Side-chain swaps in a minibinder against a Sphingomonas AraC effector-binding domain protein

The target is an AraC effector-binding domain-containing protein from an unclassified Sphingomonas.

Target sequence: MTPRLVDGAALHLAGIRRRHAPGKMPAESRRQWMDLVALGNLPGQVSQIAYGLHLEAPDAATVDYFTAVEVAGFDGLPDTVERMILPAQRYAMFAHDGHVNDARTLRARIAAEHGGKFGTPDFERFHESFDPISATGRIELWFPLAP

Starting binder sequence: SQKELKKLKKELKKEIKKLFGEIGDAVKQLFKDLGLFSDEVEDMITNGMLNIEYLFYQVIENSETVEELEKKFNEKMEELPKKVEELIEKVKNH

All structures and binding effects described here are computed, not measured.

The first step checks Y54R in silico, and it looks like a binder downgrade. The swap replaces an aromatic ring on the binder's helix 2 with a flexible, positively charged side chain. Neither the starting binder nor the variant settles into a reliable position on the target, so there are no contacts to explain the drop.

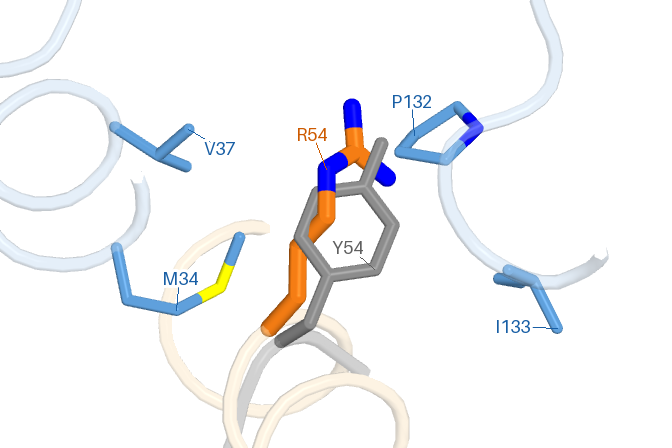
Y54R near target M34, V37, P132 and I133, with the old side chain gray, the new one orange and target residues blue. In every panel, a dashed line is a polar contact in that particular model; the discussion ignores those that don't recur across predictions.

With D43M, the binder appears to bind the target less tightly. Helix 2 trades a short acid for a longer hydrophobic side chain. The lost charge may matter, but the model cannot place either version with confidence.

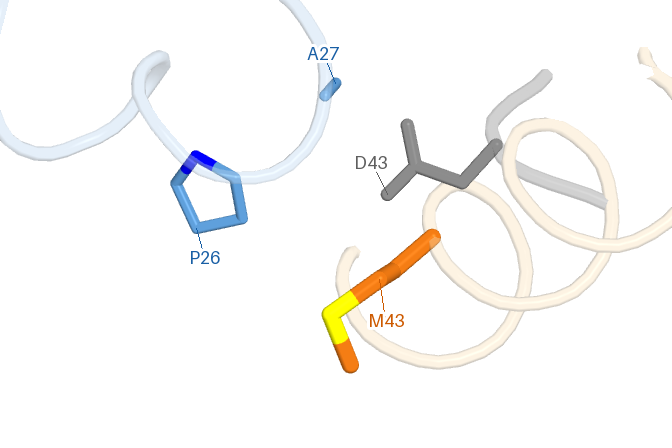
D43M with target P26 and A27.

The predicted effect of L50A on binding, judged against the parent sequence, is a reduction. Alanine suits helix 2 but offers much less hydrophobic surface than leucine. The binding mode is still unresolved, so lost packing is only a guess.

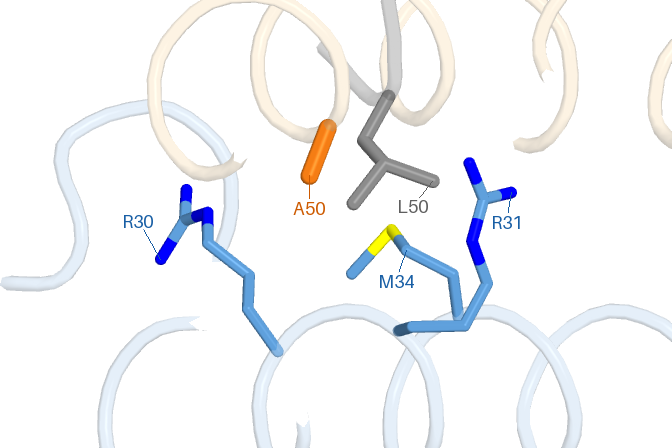
L50A with target R30, R31 and M34.

In this model, N51W with Y54F appears to leave the binder worse at binding the target. The pair adds a bulky ring to helix 2 and removes a hydroxyl one turn along. No trustworthy complex emerges, and the effects of the two swaps cannot be separated.

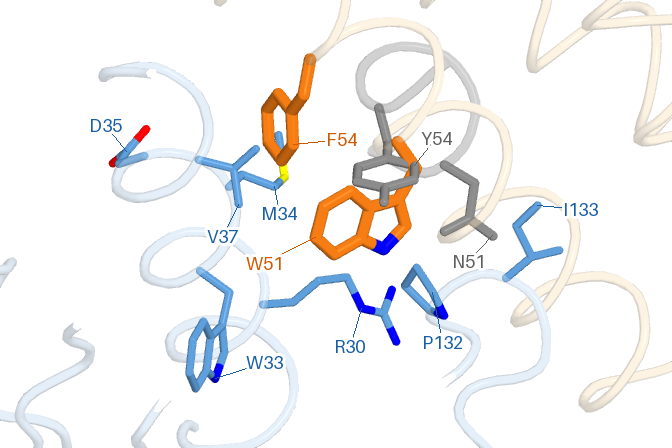
N51W and Y54F with target residues including R30, M34, V37 and I133.

E53T probably leaves the binder holding the target less tightly, going by the prediction. Threonine is shorter than glutamate, uncharged and less suited to a helix. Any of these could count on helix 2, but the placement is too uncertain to tell.

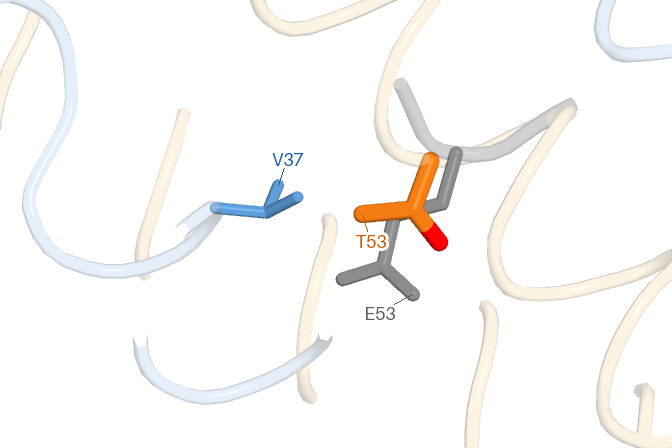
E53T with target V37, the old binder laid onto the new pose.

Checked in silico, Q58D looks like a downgrade. It puts a short acid in place of a neutral amide on helix 2, again without a dependable binding mode to explain the result. The parent sequence is still the starting design.

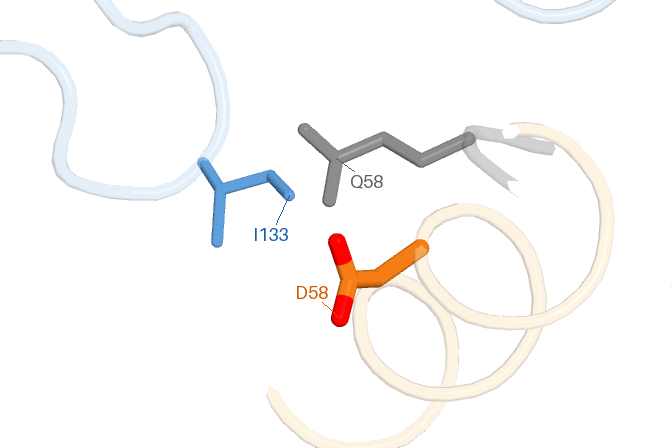
Q58D with target I133.

With K17R, the binder appears to bind the target more tightly, and the model now gives a well-defined complex. R17, on the binder's helix 1, forms a salt bridge with target D35 and lies against both D35 and R31. It also comes close to the positive charges of target R18 and R31. Since lysine carries the same charge, the gain may come from arginine's broad, flat guanidinium group, which can pair with a carboxylate and stack against another arginine. K17R joins the parent sequence.

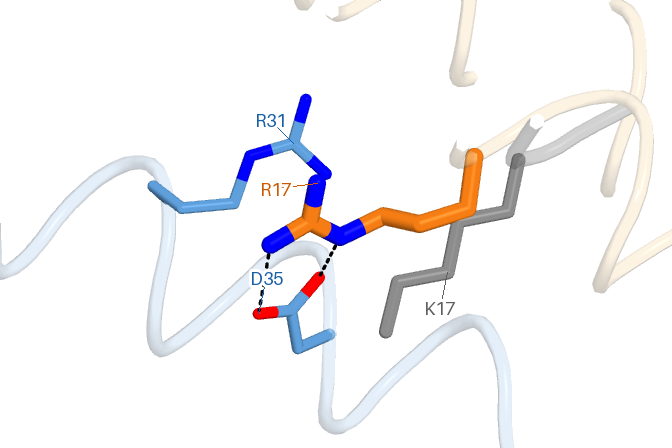
K17R with target R31 and D35.

The computed effect of Y57F plus E61F, judged against this parent, is a large reduction in binding. Both sites are on helix 2, where Y57 rests against target M34 and A38 and E61 only grazes target G40. After the swaps, the complex is no longer well defined. The missing hydroxyl or the new ring beside a target loop could be responsible.

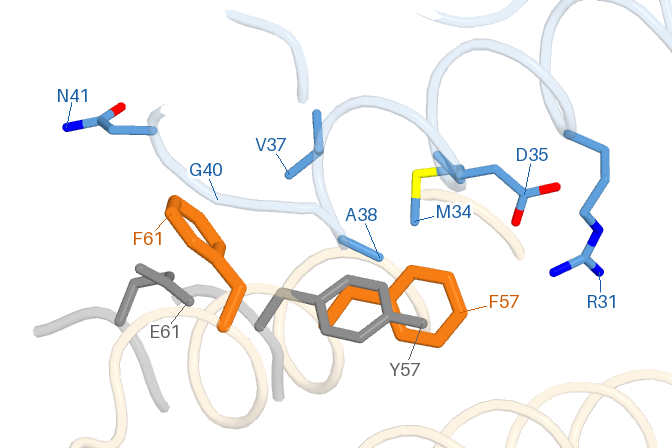
Y57F and E61F with target residues including M34, V37, A38 and G40.

In this model, T46E with Q58E appears to leave the binder much worse at binding, with no reliable placement. In the parent, T46 has no persistent contact with the target and Q58 just brushes target I133, so lost contacts explain little. Both swaps add negative charge to helix 2. An acid at 58 was also unfavorable in Q58D and may be a poor neighbor for the nonpolar I133, though T46E could contribute here.

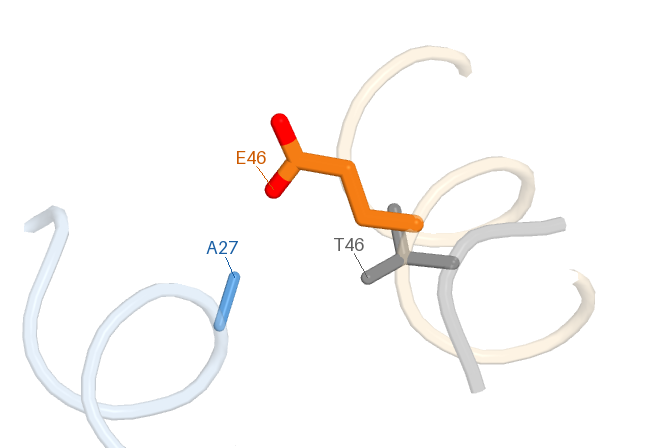
T46E with target A27.

L50G with Y54W probably leaves the binder holding the target far less tightly, as the predicted complex loses its definition. In the parent, L50 lies against target R30, R31 and M34, while Y54 covers the hydrophobic patch of target M34, V37, P132 and I133. Glycine removes the leucine's packing and tends to loosen a helix, and tryptophan may be too large for the patch. Either could account for the result.

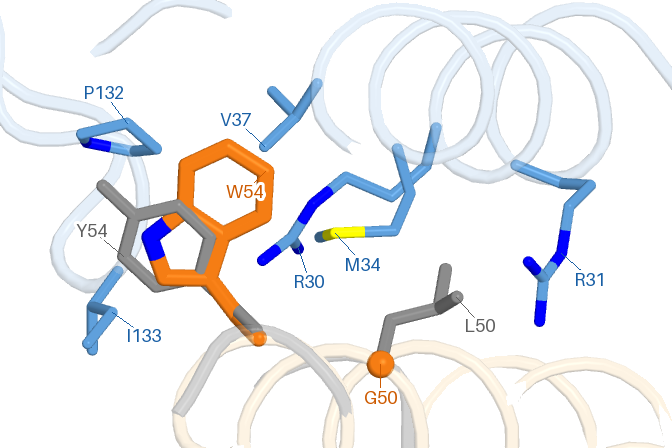
L50G and Y54W with target R30, R31, M34, V37, P132 and I133, the variant laid onto the earlier design's pose.

Checked in silico, R17D with Y54F looks like a major downgrade, and the binder no longer docks convincingly. R17D turns the salt-bridge partner of target D35 into a like charge, while Y54F keeps a ring for the hydrophobic patch but drops the hydroxyl. Charge reversal is the more obvious suspect. However, Y54F also appeared in an earlier losing pair and cannot be assumed harmless.

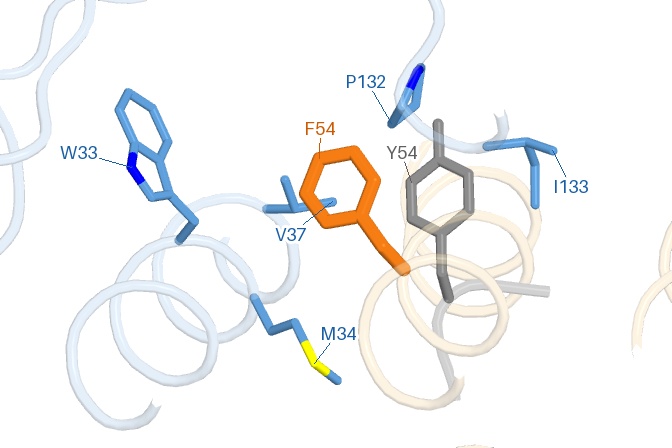
Y54F with target W33, M34, V37, P132 and I133.

With N62D, the binder appears to bind the target about as tightly as before. Neither the amide nor the acid at this helix 2 position keeps up a contact with the target, which may be why the added charge matters so little. The parent sequence keeps N62.

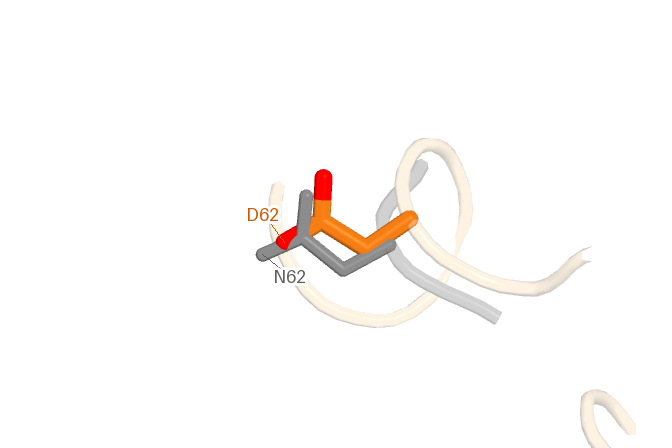
N62D, with no target residue near enough to be drawn.

The predicted effect of E61N plus K72E, judged against the parent sequence, is a large improvement in binding. Where E61 only skimmed target G40, N61 forms a hydrogen bond to the backbone of target V37. Binder N51 also gains packing against target I133. An amide can donate a hydrogen bond to a carbonyl left exposed near the end of a target helix, which a charged glutamate cannot do. Position 72, on helix 3, has no lasting target contact before or after. This makes N61 the likelier cause, although an indirect effect of K72E remains possible. Both swaps are carried forward.

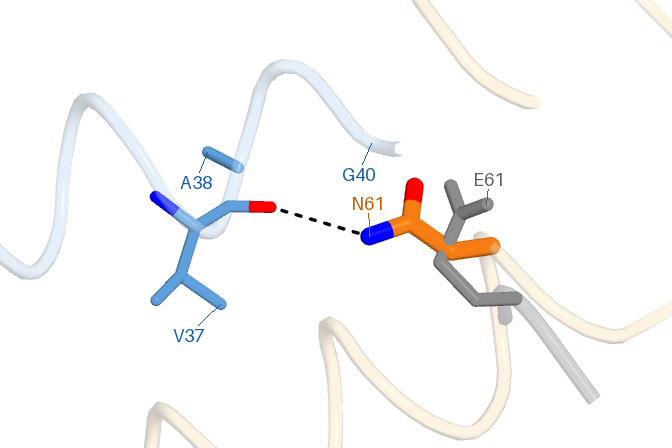
E61N with target V37, A38 and G40.

In this model, F20P appears to leave the binder better at binding the target. F20, on helix 1, makes no consistent target contact, and P20 only just reaches target R31. Elsewhere, binder Y57 gains packing against target V37. Proline usually disrupts a helix, so it may reshape helix 1 and let the binder sit differently, but the contacts do not establish this. F20P joins the parent sequence.

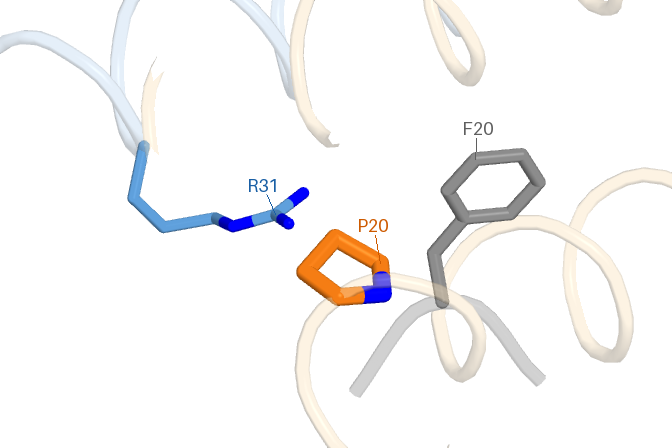
F20P with target R31.

K13M with L50W probably leaves the binder holding the target much less tightly, according to the model. On helix 1, M13 still lies against target A38 but loses the hydrogen bond that K13 makes to that residue's backbone. On helix 2, W50 keeps the leucine's packing against target R30 and M34, reaches target P132 and adds a hydrogen bond to the R30 backbone. The extra contacts do not make for a better design. The lost lysine bond or strain from the larger ring may outweigh them.

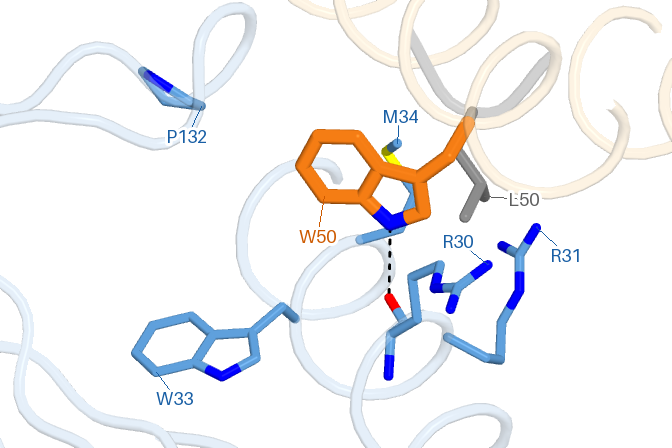
L50W with target R30, R31, W33, M34 and P132.

Checked in silico, Y57K looks like a severe downgrade. Y57 spreads its ring over target M34, V37 and A38, whereas with K57 the model finds no dependable binding mode. A narrow, charged side chain is presumably a poor cover for this nonpolar surface. The earlier pair containing Y57F also lost, so a ring alone may not be enough.

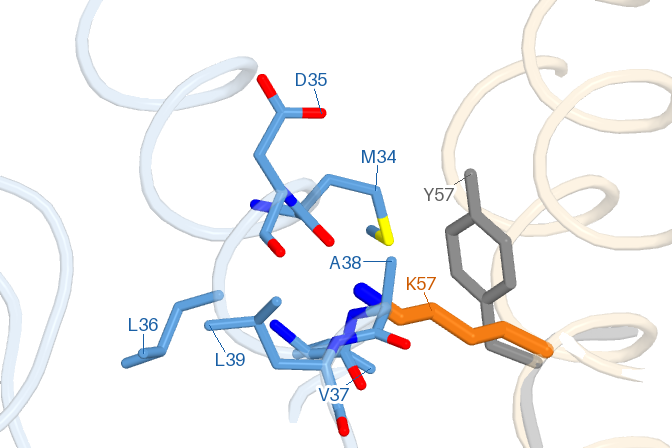
Y57K with target residues including M34, V37 and A38, the variant laid onto the earlier design's pose.

The best design overall carries K17R, F20P, E61N and K72E. It is predicted to bind far better than the starting design, and its interface is modelled with confidence.

Final binder sequence: SQKELKKLKKELKKEIRKLPGEIGDAVKQLFKDLGLFSDEVEDMITNGMLNIEYLFYQVINNSETVEELEKEFNEKMEELPKKVEELIEKVKNH

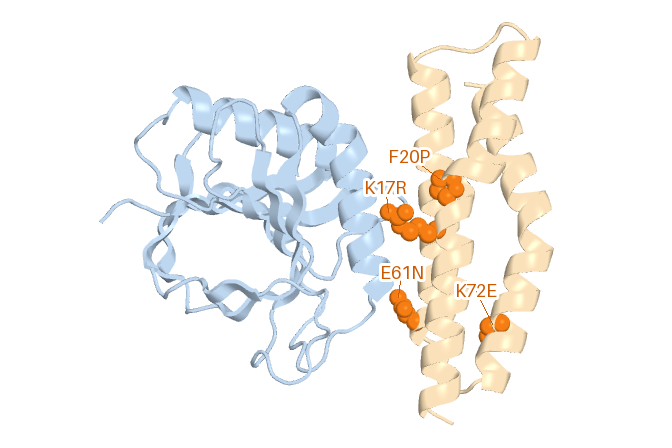
The final complex, with the target pale blue, the binder pale orange and the side chains that differ from the start as orange spheres.

The predictions favor a binder whose helix 2 covers the target's hydrophobic patch of M34, V37, A38, P132 and I133. Binder Y54 and Y57 supply the rings, L50 packs against target M34 and R30, and N51 and L55 lie against target I133. Every variant that changed L50, Y54 or Y57 fared worse, though many carried a second swap.

Around that patch, the predictions favor matched polar groups. Arginine at binder position 17 pairs with target D35. Acids at 43 and 53 form salt bridges with target R30 and R31 respectively, which may explain the early losses with D43M and E53T, and binder N47 also hydrogen bonds to R30. Binder K13 and N61 provide hydrogen bonds to the target backbone at A38 and V37. Proline at 20 is favored for reasons that remain unclear.

The predictions argue against positive charge at binder positions 54 and 57, a small residue at 50, an acid at 58 and removal of the acids at 43 and 53. On the weaker evidence of paired swaps, they also argue against an acid at 17 and tryptophan at 50, 51 or 54.